The target was a bacterial protein containing a DUF5666 domain. Its binding site combined β-strands and loops into a largely hydrophobic surface, with exposed backbone groups available for hydrogen bonding.

Target sequence: MALPRARQLLPGLLLASTAAVFLPSAAEAQRRIAPDSLRQIQEVEPMHGPAGTEVRIFTENLPLQAKVHLGIGATRTGFEALIEAEQGMWGEVGGTITIPETAPWDRAVLLVAFDAIFAPIGLSDPFTVTRADGIFQRTGEITDEGVECLAMRDTDGFLYSLIGNTEGLEPGQPVVLQGRYVEASICMQGITMEVTDILPRSSG

Starting minibinder, 73 residues in five helices: MKNGMSKKDFLLWLVDEIYDFTKEERVDFILNFPIMSLEFDKEEKEEIAEMFEELSDKTKEEQKKYIEELFNQ

In silico complex, binder last:
Amino acid sequence: MALPRARQLLPGLLLASTAAVFLPSAAEAQRRIAPDSLRQIQEVEPMHGPAGTEVRIFTENLPLQAKVHLGIGATRTGFEALIEAEQGMWGEVGGTITIPETAPWDRAVLLVAFDAIFAPIGLSDPFTVTRADGIFQRTGEITDEGVECLAMRDTDGFLYSLIGNTEGLEPGQPVVLQGRYVEASICMQGITMEVTDILPRSSG
Amino acid sequence: MKNGMSKKDFLLWLVDEIYDFTKEERVDFILNFPIMSLEFDKEEKEEIAEMFEELSDKTKEEQKKYIEELFNQ
Repeated sequence: MALPRARQLLPGLLLASTAAVFLPSAAEAQRRIAPDSLRQIQEVEPMHGPAGTEVRIFTENLPLQAKVHLGIGATRTGFEALIEAEQGMWGEVGGTITIPETAPWDRAVLLVAFDAIFAPIGLSDPFTVTRADGIFQRTGEITDEGVECLAMRDTDGFLYSLIGNTEGLEPGQPVVLQGRYVEASICMQGITMEVTDILPRSSG
Repeated sequence: MKNGMSKKDFLLWLVDEIYDFTKEERVDFILNFPIMSLEFDKEEKEEIAEMFEELSDKTKEEQKKYIEELFNQ
């Protein structure tokens, strides 16, 4: 009779929880949400650093344009083009931008590709701007979204996983945290911050 | 920021880009998609989401006209 639905258990199963490696990106999992003309920038190296860091950008999936600009935006400040780039026949665009001295280390930063009239056509995952000593800061709230690690949402809705100096932090708690970017993390969610300092939060 | 869109032009762009979304998809995009956070804080995003909900049964041209008038006071 039933074959054991074991077969559904054929392995594979499963949701076998899965490697971060083949979990879809947030954009991919929610692609009906993003407009067709706004694409994910494919390669950014590095994903963190202070002002002055040279960041290599490459992507090949942008809508065809006569002129493309590459640049940067920081939350609640808008976005800015930094260099012009030419787009190849198949959509490929590449360039190196330098993180400007004005880029804030206390909020999320995104790299942006633009068309000739400065409408956005590409967007990166968040880039973490730091101070020269490697510290960055985020303001937000501890949440119950964490799986392997405690989680925080910043005031703009970006997700962070927290390691390091996290004792005493509880879901629902407003926080201002400083810490270091962690590149390879067991947390598997959001950007990982190794917290070094928990600062008093000014309430509004 | 330099070389970016004005808030008016950003909202006109937004009309074009999400016109074909359902009401729920529009609200989710406005509140949660990262590009919105470059121009707007949380309170502004909530106001924009409310505005776009009220506009959702209008034609694209009517939506753009509303936004133009909002900024031409």

In the starting model, binder helix 3 lay against the target segment from Gly73 to Phe79, while binder phenylalanines covered target Ile33, Ala34 and Pro35. All structures were computed, and whether a swap strengthened, weakened or maintained binding was decided by calculation rather than measurement. Each round's swaps were made in the baseline, the best binder so far.

## Round 1: G4S and D41S

Two binder loop residues changed: Gly4, which grazed target Phe79, and Asp41, which rested against target Arg76. The variant was predicted to bind more tightly and became the baseline. The binder shifted, Ser4 met target Glu80, and Ser41 stayed against Arg76. The added contact may have helped, but neither swap was tested alone.

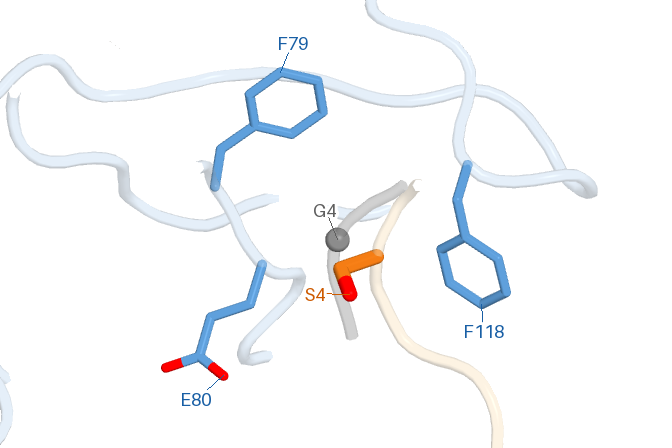
G4S, with the old binder overlaid on the new pose, shows the old residue in gray, the new in orange, and target Phe79, Glu80 and Phe118 in blue. These views use one predicted model apiece and draw its polar contacts as dashes; the text follows the consensus of the predictions, so the two can differ.

## Round 2: E25D and E54Y

Binder Glu25 in helix 2 touched target Ile33, while Glu54 in helix 4 had no stable contact. The pair was predicted to be neutral, and the baseline stood. Asp25 still reached Ile33, and Tyr54 met target Leu3. Helix 3 gained target Phe158 but lost a contact with Thr75, so gains and losses may have balanced.

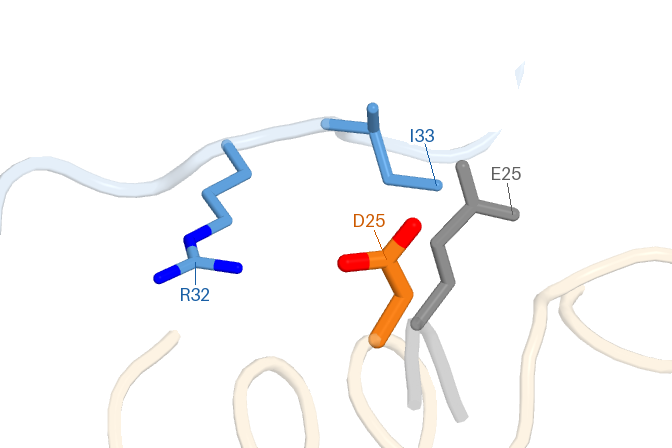
E25D is shown beside target Arg32 and Ile33.

## Round 3: E46Y and L70I

In the binder, Glu46 of helix 4 had no lasting target partner, and Leu70 of helix 5 lay against target Leu9. These swaps were predicted to be tolerated, without gain, and were not kept. Despite a shift in pose, Tyr46 found no partner and Ile70 retained Leu9, as might be expected of a similar aliphatic side chain.

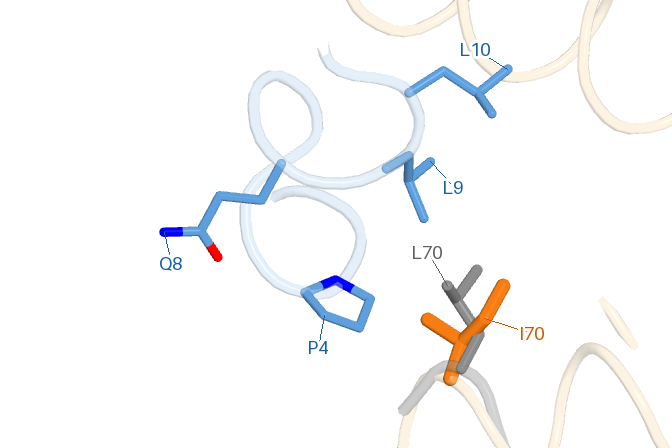
L70I appears with target Pro4, Gln8, Leu9 and Leu10.

## Round 4: N3R and F71W

Binder loop residue Asn3 shared a backbone hydrogen bond with target Ala81, and Phe71 in helix 5 brushed target Leu10. The changes were predicted to be harmless but no improvement, leaving the baseline in place. Arg3 lay against target Phe118 and Trp71 against target Met1. These contacts perhaps offset the loss of the hydrogen bond and of binder Trp13's contact with target Leu38.

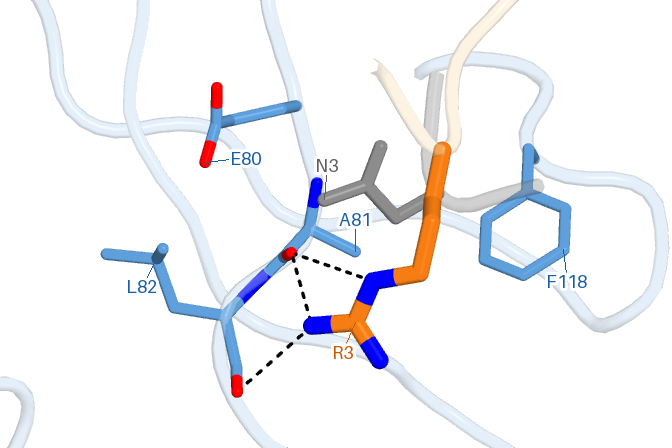
N3R is drawn with target Glu80, Ala81, Leu82 and Phe118.

## Round 5: M5E and L31Y

Met5, in the binder's opening loop, nestled against target Phe79, Ala119 and Pro120. Leu31 in helix 2 made no consistent contact. The calculation strongly disfavored the pair, which was dropped. No reliable bound arrangement emerged. Placing a carboxylate on a hydrophobic patch was a plausible cause, although Tyr31 could also have disturbed the binder.

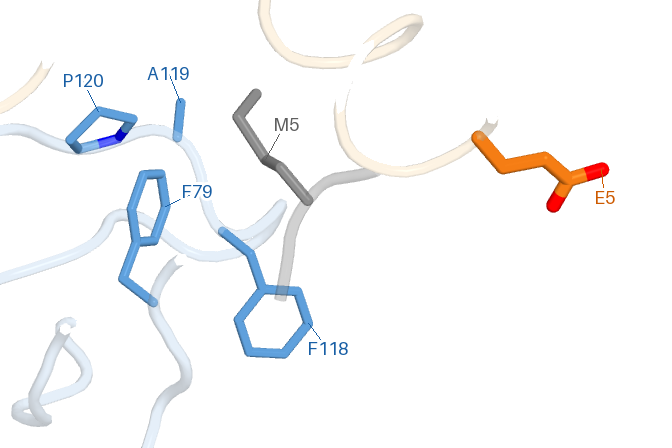
M5E is overlaid on the baseline pose near target Phe79, Phe118, Ala119 and Pro120.

## Round 6: F40V and E46Y

Binder loop residue Phe40 only skimmed target Arg76, and Glu46 had no steady partner. This variant was predicted to bind far more weakly and was discarded. It could not be placed confidently on the target. Since E46Y had been tolerated in round 3, suspicion fell on F40V. The faint target contact hardly explained the loss, but the ring may have supported the binder's own fold.

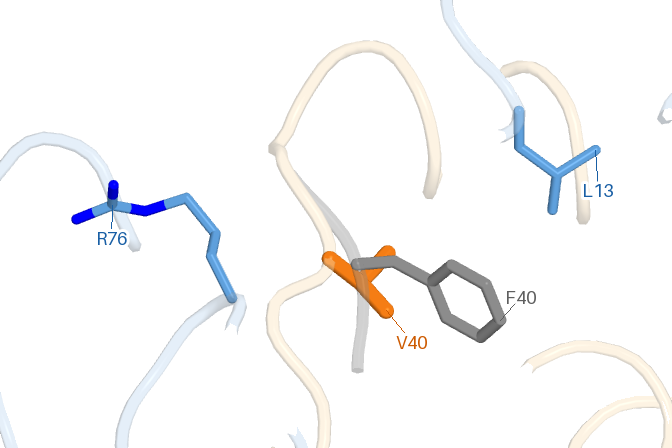
F40V is superimposed on the baseline pose beside target Leu13 and Arg76.

## Round 7: F21R and N32T

Phe21, in a binder loop, covered target Ile33 and Pro35, while Asn32 in helix 2 touched target Arg32. Together the swaps were predicted to be highly damaging, so the baseline remained. Arg21 merely grazed target Pro35, Asp36 and Ser37, and Thr32 lost contact. The pose moved, costing binder Ser4, Glu17 and Glu25 their packing contacts. A charged chain was probably a poor substitute for a ring on this nonpolar surface, though N32T may have contributed.

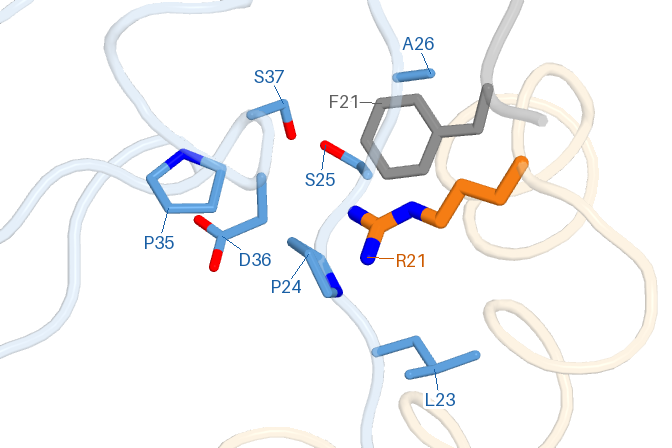
F21R is shown with target residues including Pro35, Asp36 and Ser37.

## Round 8: K2A, P34L and E54N

Binder Lys2, in the opening loop, lay against target Phe118, and Pro34 in helix 3 against target Phe158. Glu54 had no regular partner. The trio was predicted to be severely deleterious and was set aside. With no dependable pose, the cause was uncertain. Shortening Lys2 or losing proline's backbone constraint could each have undermined packing against a target ring.

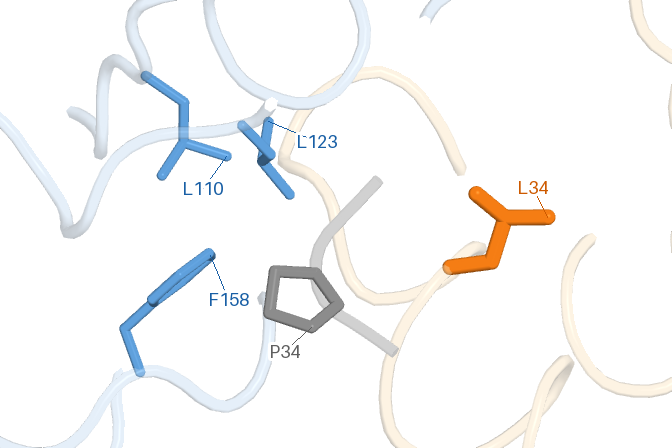
P34L is laid onto the baseline pose with target Leu110, Leu123 and Phe158.

## Round 9: K7R and S41I

Binder Lys7 in helix 1 made no sustained contact, whereas loop residue Ser41 touched target Arg76. Binding was predicted to be much weaker, and neither swap was retained. Arg7 stayed out of contact and Ile41 still met Arg76, but the binder moved, separating its Ser4 from target Glu80 and its Glu39 from target Phe79. A branched, hydrophobic residue may have suited the loop poorly, though its effect was not isolated.

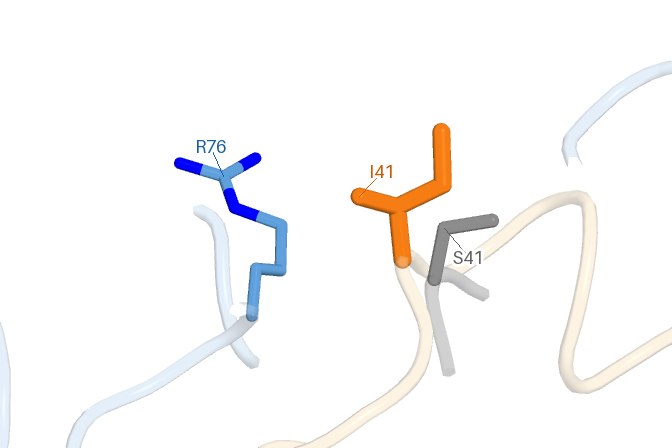
S41I appears next to target Arg76.

## Round 10: K2W and S41W

Tryptophan replaced two binder loop residues, Lys2 on target Phe118 and Ser41 on target Arg76. The combination was predicted to be very harmful and was rejected. The calculation found no trustworthy pose. Bulk at position 41 would fit round 9, but losing Lys2 would equally fit round 8.

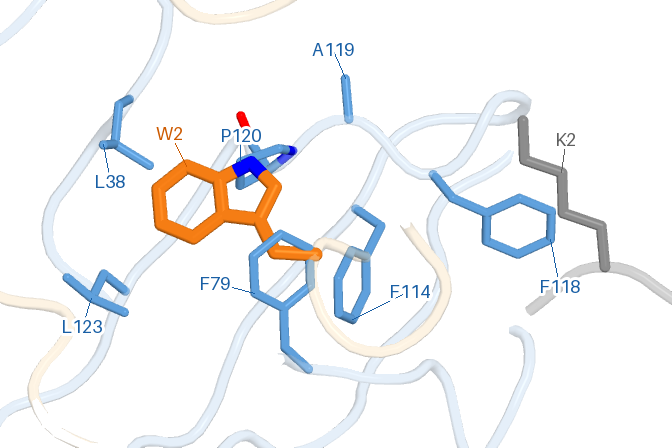
K2W is overlaid on the baseline pose among target residues including Phe118, Ala119 and Pro120.

## Round 11: P34V, L70I and Q73R

Binder Pro34 contacted target Phe158, Leu70 contacted target Leu9, and the terminal Gln73 had no stable partner. This set was heavily disfavored by the calculation and went no further. Val34 reached target Leu110 and Phe158, while Ile70 and Arg73 held no steady contact. The pose shifted, and binder Ser4, Trp13 and Asn32 each lost a contact. L70I had been tolerated earlier, and both variants lacking Pro34 fared badly, suggesting that proline's rigidity mattered.

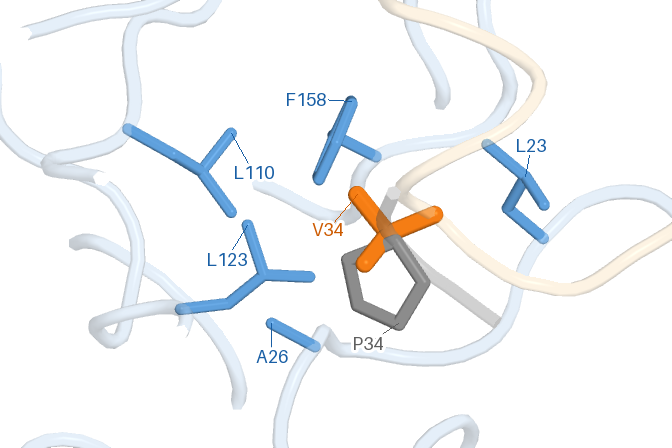
P34V is drawn with target residues including Leu110, Leu123 and Phe158.

## Round 12: E39L

Glu39, in binder helix 3, rested against target Phe79. The swap was predicted to be advantageous and entered the baseline. Leu39 touched both Gly78 and Phe79 of the target. Elsewhere, binder Phe29 gained target Ala34, and binder Trp13 lost target Leu38. As the only swap, E39L earned the credit, probably because a nonpolar chain suited the aromatic ring better than a carboxylate did.

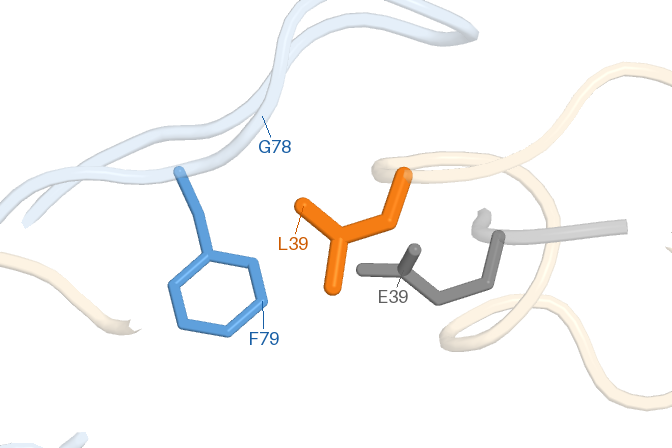
E39L is shown against target Gly78 and Phe79.

## Round 13: E47H

Binder Glu47 in helix 4 lightly touched target Gln8 and Leu9. Histidine there was predicted to be neutral and was not adopted. His47 made no persistent contact, implying that the glancing ones had contributed little.

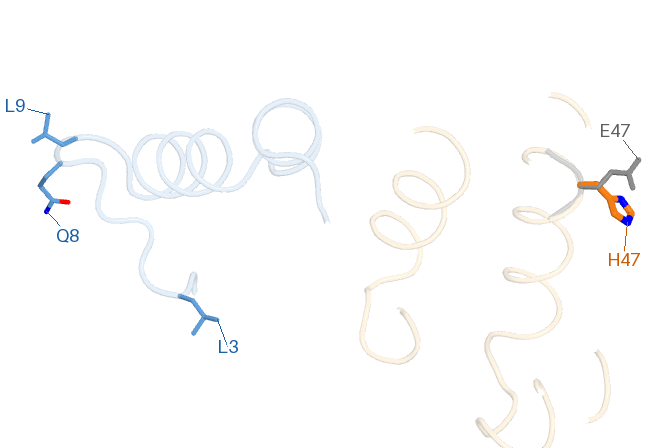
E47H appears with target Leu3, Gln8 and Leu9.

## Round 14: D9E, E50K and Y66E

Binder Asp9, Glu50 and Tyr66, in helices 1, 4 and 5 respectively, all lacked steady target contacts. The three swaps were predicted to be beneficial and were carried forward together. The new residues also lacked such contacts, but other parts adjusted. Binder Asn3 gained a hydrogen bond to target Glu80, and binder Ser4 traded its packing against Glu80 for a hydrogen bond to the backbone of target Phe79. Binder Trp13 gained target Ala119, while Leu39 lost target Gly78. The effect was presumably indirect, and the contacts did not reveal which swap caused it.

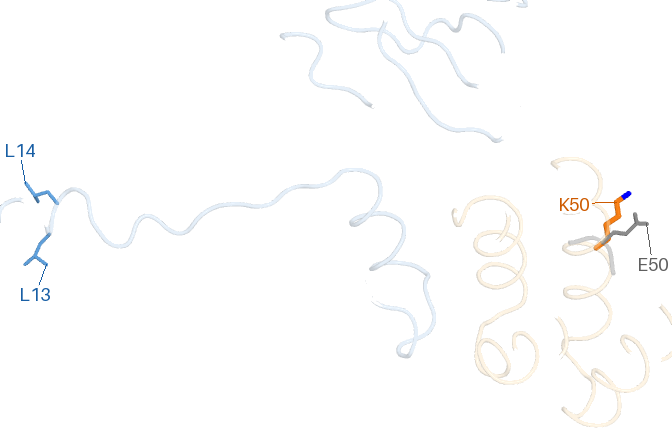
E50K is drawn with target Leu13 and Leu14.

## Round 15: K42S

Lys42, in binder helix 4, just reached target Thr155. Serine was predicted to be tolerated, with binding about unchanged, so the baseline kept lysine. Ser42 formed a hydrogen bond to the backbone of Thr155, which may simply have replaced one to water.

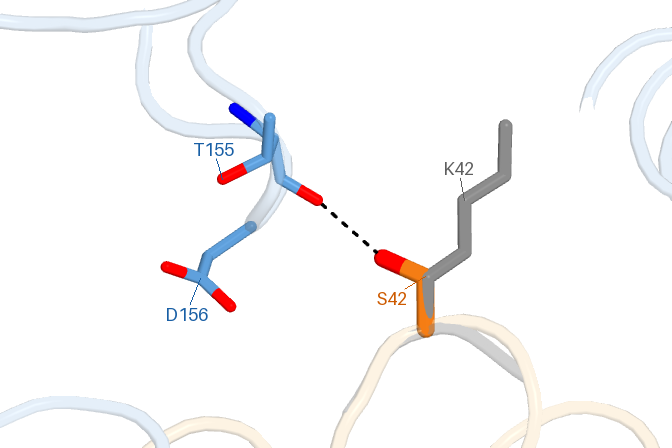
K42S is shown near target Thr155 and Asp156, with the old binder overlaid on the new pose.

## Round 16: F29E, I35V and F40R

Binder Phe29 in helix 2 covered target Ala34 and Pro35. Ile35 in helix 3 sat among target Leu38, Phe79, Pro120 and Leu123, and loop residue Phe40 brushed target Arg76. The variant was predicted to bind much more weakly and was not kept. No convincing complex was obtained. Each swap offered a possible cause: charge on a nonpolar patch, a less well filled pocket, or another removal of the Phe40 ring.

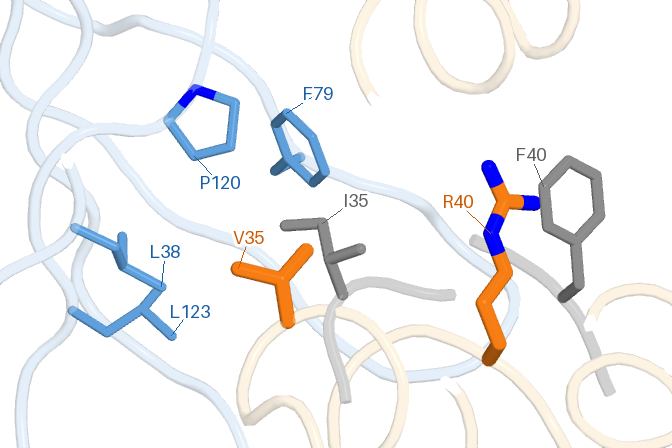
I35V and F40R are laid onto the baseline pose with target Leu38, Phe79, Pro120 and Leu123.

## What the predictions favored

The best design came from round 14. It carried G4S, D9E, E39L, D41S, E50K and Y66E, had a confidently modelled interface, and was predicted to bind far more tightly than the starting binder.

Final sequence: MKNSMSKKEFLLWLVDEIYDFTKEERVDFILNFPIMSLLFSKEEKEEIAKMFEELSDKTKEEQKKEIEELFNQ

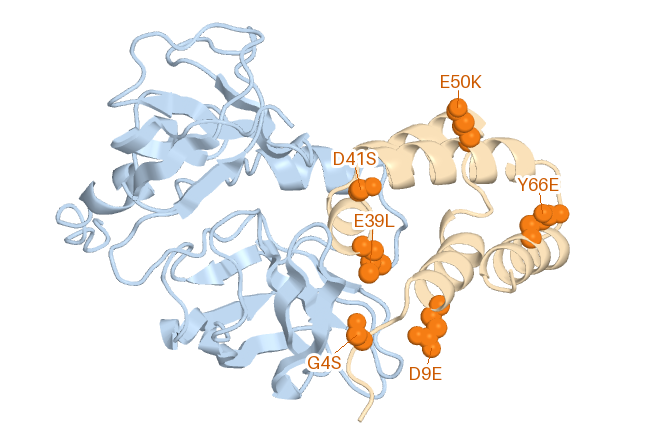
The final complex shows the target in pale blue and the binder in pale orange, with side chains that differ from the start as orange spheres.

The predictions favored a hydrophobic center on binder helix 3: proline at 34 against target Phe158, isoleucine at 35 in the nonpolar pocket, and leucine rather than glutamate at 39 against target Phe79. Binder Leu38, never varied, lay against target Phe79 and Leu110 and made backbone hydrogen bonds with target Arg76, Thr77 and Gly78. Binder Met5, Phe10 and Trp13 extended the nonpolar cover, while Phe21, Phe29 and Phe33 supplied rings for the target stretch around Ala34. Polar binder residues Asn3, Ser4 and Glu17 added hydrogen bonds, and a small serine at 41 sat beside target Arg76.

The calculation disfavored variants that put charge at binder positions 5, 21 or 29, added hydrophobic bulk at 41, or replaced Lys2, Pro34 or Phe40, although each warning came from combined swaps. New peripheral contacts brought little predicted gain. The favored binder kept its nonpolar side chains on the target's hydrophobic patches and its carboxylates off the ring of target Phe79.